Mutations at the interface of a nanobody with a TerB family protein

The target is a TerB family tellurite resistance protein from a Sphingobacteriaceae bacterium, or possibly one domain of it: MFRKDYLQRQFEEFGKVLATILGFKKSGDMQSFENEIEKAVKTFTALELDALLKMDLESFEKMVKHNETLRPDQIKILADLFYERSFVFDKQEQAEDMKDMLSRAYFLYKRYTQELTANEFNLEVNYRLQMITEIIHQPNLQ

The starting binder is a nanobody (VHH) of 114 residues: QVQLQESGGGLVQAGGSLRLSCAASGSLSNVIGDGWYRQAPGKQREFVAISLRGYTFYAGSVKGRFTISRDNAKNTVYLQMNSLEPEDTAVYYCNVFANSKLYWGQGTQVTVSA

Computed backbone of the complex, before any changes:
Amino acid sequence: MFRKDYLQRQFEEFGKVLATILGFKKSGDMQSFENEIEKAVKTFTALELDALLKMDLESFEKMVKHNETLRPDQIKILADLFYERSFVFDKQEQAEDMKDMLSRAYFLYKRYTQELTANEFNLEVNYRLQMITEIIHQPNLQ
Amino acid sequence: QVQLQESGGGLVQAGGSLRLSCAASGSLSNVIGDGWYRQAPGKQREFVAISLRGYTFYAGSVKGRFTISRDNAKNTVYLQMNSLEPEDTAVYYCNVFANSKLYWGQGTQVTVSA
Repeated sequence: MFRKDYLQRQFEEFGKVLATILGFKKSGDMQSFENEIEKAVKTFTALELDALLKMDLESFEKMVKHNETLRPDQIKILADLFYERSFVFDKQEQAEDMKDMLSRAYFLYKRYTQELTANEFNLEVNYRLQMITEIIHQPNLQ
Repeated sequence: QVQLQESGGGLVQAGGSLRLSCAASGSLSNVIGDGWYRQAPGKQREFVAISLRGYTFYAGSVKGRFTISRDNAKNTVYLQMNSLEPEDTAVYYCNVFANSKLYWGQGTQVTVSA
């Protein structure tokens, strides 16, 4: 009970931020969308979005696997942000950009599930992992 | 309690078309994704199509021939299957991720004769 109040507060605060981000995406305000994602990455993880995006995919995977400073809640938050950001690449010529961003979210979600105890299974994260795997192996977006 | 029911399967000649439907018998909210899968005799279930956040993705073997769609007013997912070939013969299953759960249908048989 008491250990979970910190996680509950973090996810509640992030839930409000994510709703704001999704509102900007829905209204087509992509500058505000990107700004809020950048701000959320810094606020919740102390990392810089630009630095993360400059890593190639292999370097990003190694960083996620070997990182010992991010808490599980921060890993999940970062995964959610990268997941939502991936769908801004919604044109056929952007398919590789979408797959790259989804792969980054995948590495983070995978790491997050490895940090969970048996009673912390997350059905939506596991569904996202399954869907990302199927999307990455497809030749085309449609 | 939500249940998914597929319909529209049957026997069709090669080159023909079928439209599968997957209707929910219950309240679905916060639909995140829909999918179609198939399982041929003696094979593992394989991915056919998904719709996720309004984006659609297809297995290479069906790309250009099959189309997934959703009618939110009817809580129904569709799979339009054109230019059917005998290799498309399988039991087709739908799934829906909604209400923080993954729901599966019971399957509908599609048989494509030469």

Residues are numbered sequentially along each chain, without an antibody numbering scheme. All structures are modeled, and every effect on binding is a computed estimate that no experiment has tested.

The site spans helices and neighboring loops of the target. In the binder's CDR2, I50 and L52 rest against target M131, R53 forms a salt bridge with target E84, Y55 meets the target loop at F87, and F57 lies against target M98, I135 and L141. In CDR3, F97 and L102 both contact target Y127. Framework residues Y37, F47 and K63 add contacts toward the target's C terminus.

Trial 1 makes Y55K in the binder's CDR2, and the result is far inferior to the starting design by the score. Y55 packs against target F87 and D90 and hydrogen-bonds to the backbone of F87, whereas the lysine variant cannot be placed reliably on the target. A flexible, charged chain is probably a poor substitute for a ring that offers both a flat surface and a hydroxyl group.

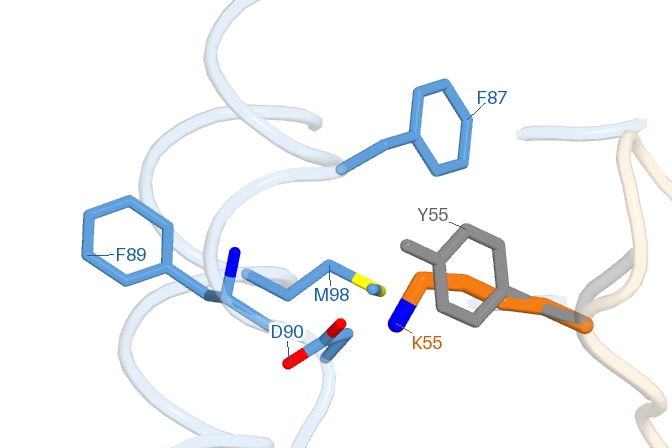
Y55K is laid onto the earlier design's pose, with the old side chain in gray, the new one in orange and target F87, F89, D90 and M98 in blue. Throughout, dashed lines are the polar contacts of just the one model drawn; the text follows the consensus of the predictions, so the two can differ.

In trial 2, the CDR1 mutation G33F is predicted to be very harmful. G33 only grazes target Y127, and with phenylalanine there is no dependable model of the complex. The position may lack room for a side chain, or the loop may need the backbone freedom of glycine.

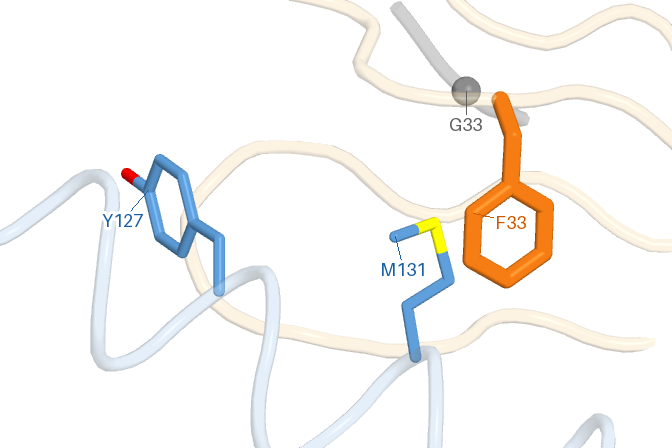
G33F is shown with target Y127 and M131.

Trial 3 tests F57Y in CDR2, which scores far below the starting design. F57 sits against the nonpolar side chains of target M98, I135 and L141, while the tyrosine variant has no well-defined binding position. A hydroxyl can be costly to bury, but there are no new contacts to show why so small a change matters this much in this design.

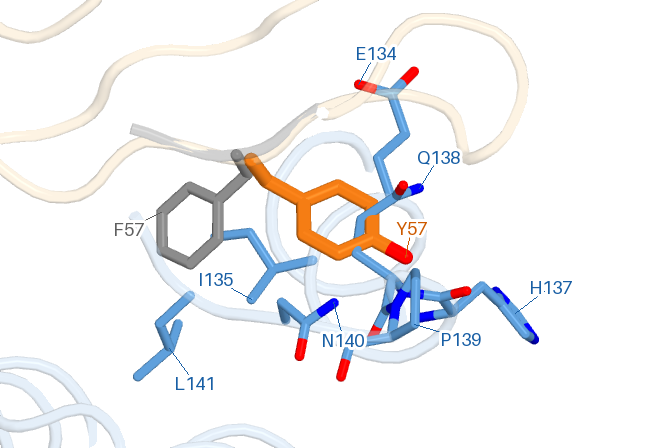
F57Y is laid onto the earlier design's pose, near target I135, Q138 and L141.

Trial 4 introduces I32E in CDR1 and is far superior by the score. Isoleucine makes only glancing contact with target E124 and Y127. Glutamate forms a salt bridge with target R128, hydrogen-bonds to target Y83 and packs against Y127. Elsewhere, binder L52 gains contact with Y83, and the backbone of binder G60 gains a hydrogen bond to target Q138. The new pairings appear to outweigh any repulsion from the nearby, likewise negative E124. The I32E variant becomes the best design so far and the base for further mutation.

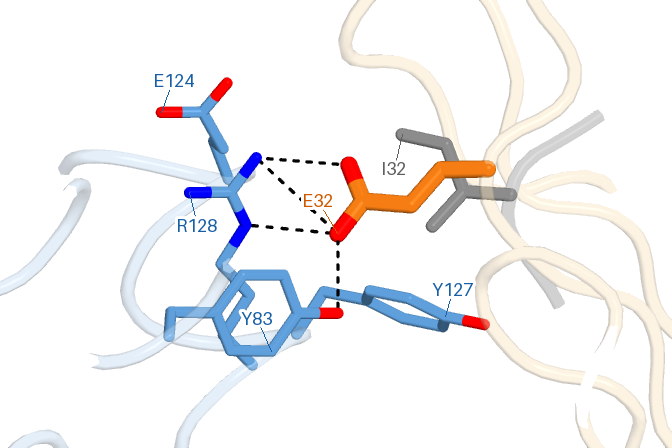
I32E is shown among target Y83, E124, Y127 and R128.

In trial 5, F97W in CDR3 is predicted to be harmless, scoring about level with the best design so far. Tryptophan covers the same target residues as phenylalanine, L123, E124 and Y127, while binder L52 loses its contact with target Y83. The larger ring finds no new partner and is not kept.

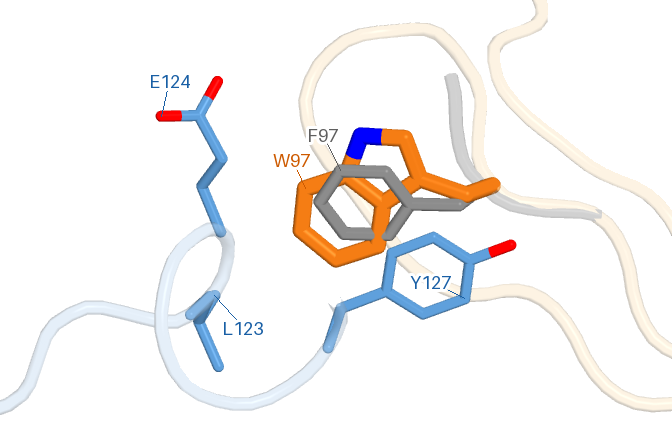
F97W appears beside target L123, E124 and Y127.

Trial 6, F97I, is inferior by a wide margin. Isoleucine still touches target E124 and Y127 but no longer reaches L123, and binder E32 and L52 both lose their packing against Y127. A shorter, branched side chain apparently cannot span this helical surface as the ring does, and the effect seems to spread to the other loops.

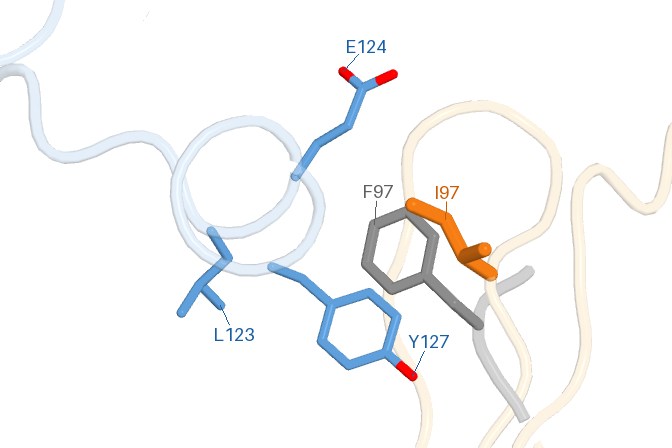
F97I is shown with target L123, E124 and Y127.

Trial 7 makes E32L in CDR1, a mutation predicted to be harmful. Leucine packs against target E124 but cannot form the salt bridge to R128 or the hydrogen bond to Y83. The contacts that binder L52 and G60 gained alongside glutamate also disappear. Removing the like charge near E124 does not seem to repay these losses, and E32 stays.

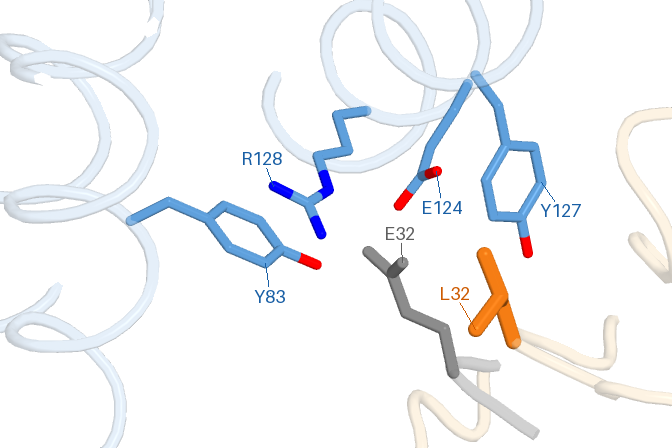
E32L is drawn with target Y83, E124, Y127 and R128.

With G33E in trial 8, the design is far inferior by the score. In place of glycine's faint contact with target Y127, the variant yields no trustworthy arrangement of the two chains. An aromatic and an acidic side chain have now both fared badly here, which suggests a constraint of space or loop shape more than one of charge.

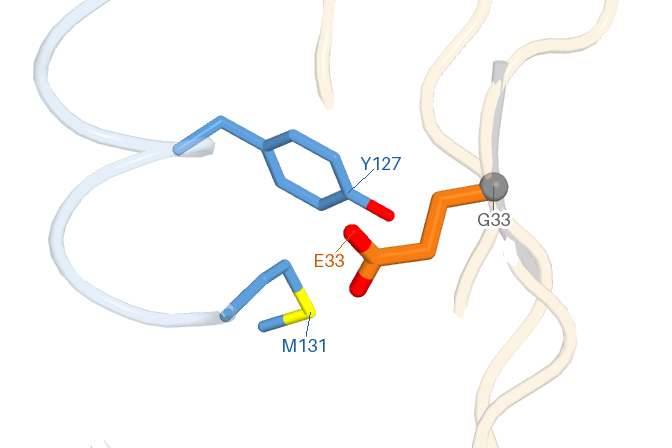
G33E is laid onto the earlier design's pose, beside target Y127 and M131.

Trial 9 tests F97A, and the predicted effect is strongly harmful. Alanine removes the ring that lies across target L123, E124 and Y127, and the binder no longer takes up a reliable position. This packing is probably one of the anchors of the interface.

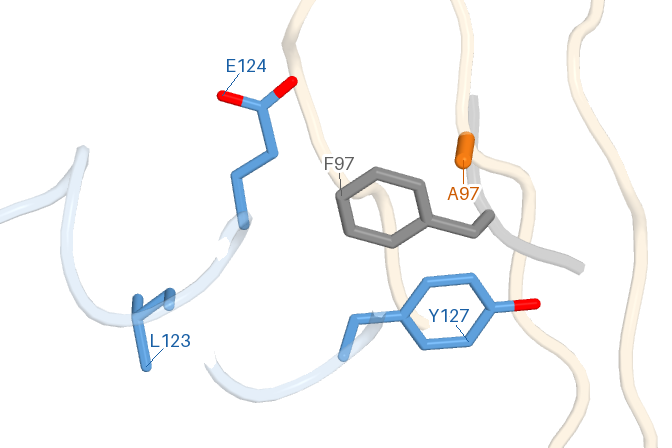
F97A is shown near target L123, E124 and Y127.

F97L, in trial 10, scores far below the best design so far. Leucine retains much of the hydrophobic character of phenylalanine, yet the model cannot settle how this variant meets the target. Together with the isoleucine and alanine results, this suggests that the surface around target Y127 needs the reach and flat face of an aromatic ring.

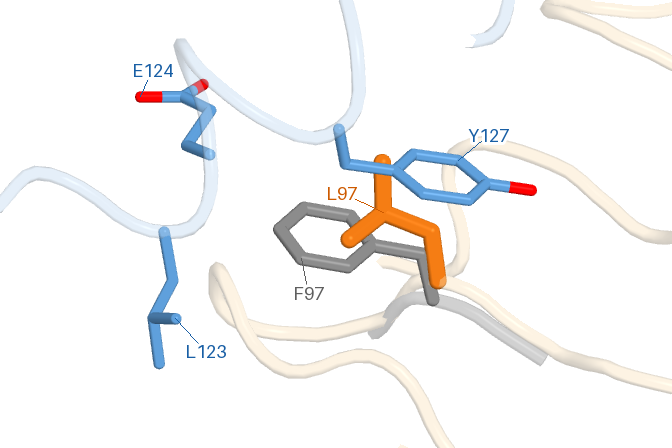
F97L appears with target L123, E124 and Y127.

Trial 11 repeats F57Y, now in the presence of E32, and the score is essentially unchanged. Tyrosine preserves the contacts with target M98, I135 and L141 and adds one with Q138. The same mutation is very costly in trial 3, so the interactions of E32 may steady the complex enough to accommodate the hydroxyl. With no clear gain, F57 is retained.

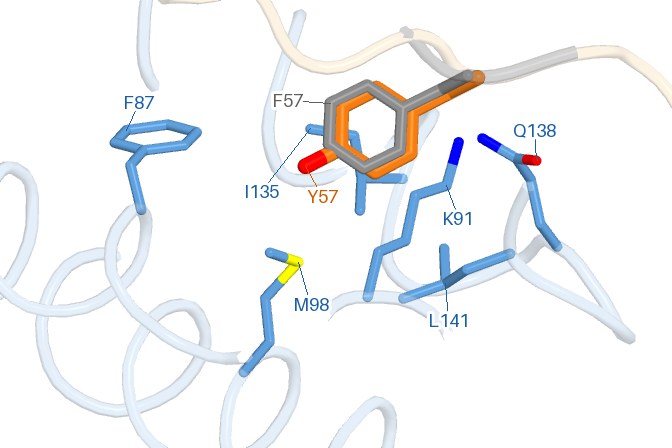
F57Y is shown among target F87, K91, M98, I135, Q138 and L141.

Trial 12 introduces I50F in CDR2, which is predicted to be helpful. Isoleucine contacts target M131 and I135, and phenylalanine keeps both while extending to E134. The larger ring probably covers this face of the helix more fully, enough to offset the loss of the hydrogen bond between the binder's G60 backbone and target Q138. I32E/I50F is carried forward as the best design so far.

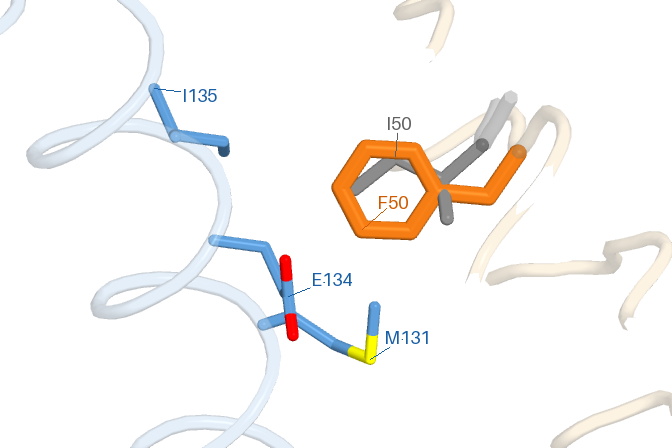
I50F is drawn with target M131, E134 and I135.

In trial 13, F97W is made on I32E/I50F and proves far inferior by the score. Tryptophan again lies against target L123, E124 and Y127, and binder L52 again loses target Y83. These changes match those of the neutral trial 5, so the contacts do not explain the difference. One possibility is that F50 leaves the interface less able to adjust to a second enlarged side chain.

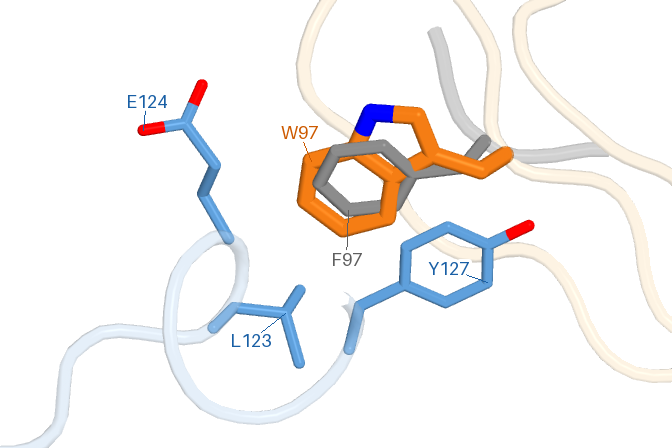
F97W is shown next to target L123, E124 and Y127.

Trial 14 applies F97L to the same design and is predicted to be very harmful. Whereas phenylalanine rests on target L123, E124 and Y127, the placement of the leucine variant is once more uncertain. The added packing of binder F50 does not appear to compensate for losing the ring at position 97.

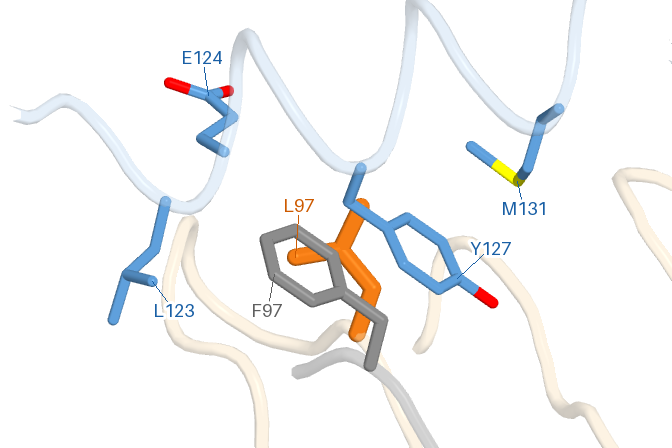
F97L is drawn with target L123, E124, Y127 and M131.

Trial 15 makes E32Q, and the outcome is a large drop in the score. Glutamine has nearly the shape of glutamate but no charge. It hydrogen-bonds to target E124 and gives up both the salt bridge with R128 and the contacts with Y83. Binder L52 also loses target Y83 and Y127, and binder F57 loses target K91, while binder Y58 gains target Q142. Since isoleucine, leucine and glutamine all trail glutamate, the negative charge is the likely advantage at this position.

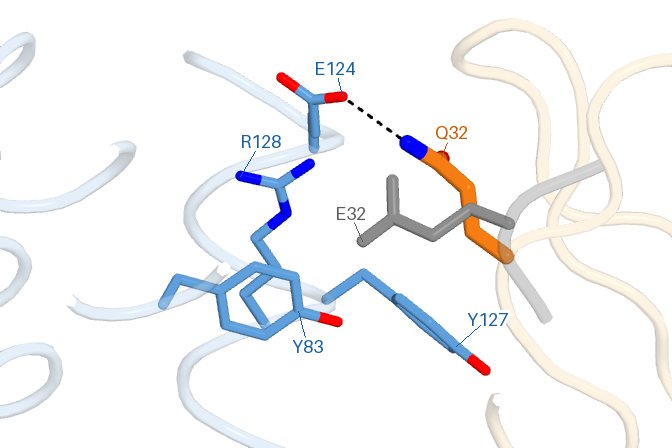
E32Q appears among target Y83, E124, Y127 and R128.

The best design overall is I32E/I50F, which is far superior to the starting design by the score and has a confidently modeled interface. Its sequence is: QVQLQESGGGLVQAGGSLRLSCAASGSLSNVEGDGWYRQAPGKQREFVAFSLRGYTFYAGSVKGRFTISRDNAKNTVYLQMNSLEPEDTAVYYCNVFANSKLYWGQGTQVTVSA

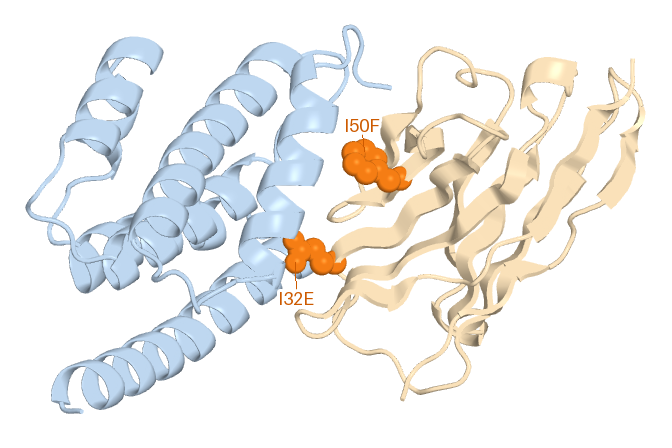
The whole final complex is shown with the target in pale blue, the binder in pale orange and the side chains from I32E/I50F as orange spheres.

For this target, the predictions favor a binder that combines a well-placed negative charge with aromatic packing along the helix from target L123 to I135. Binder position 32 does best as glutamate, paired with target R128 and Y83. Position 50 does better as phenylalanine than as isoleucine, covering target M131, E134 and I135. Position 97 favors phenylalanine against target L123, E124 and Y127. On the loop side of the site, binder Y55 hydrogen-bonds to the backbone of target F87 and F89 in the final model, and binder F57 lies against target K91, I135 and L141. The nonpolar packing of binder L52 and the salt bridge from binder R53 to target E84 also belong to the interface, although no trial tests them.

The predictions argue against replacing binder E32 with a neutral residue, G33 with a large one, Y55 with lysine or F97 with an aliphatic one. F57Y and F97W are neutral in one design and strongly unfavorable in another, so even a conservative mutation needs to be reassessed once the rest of the interface has changed.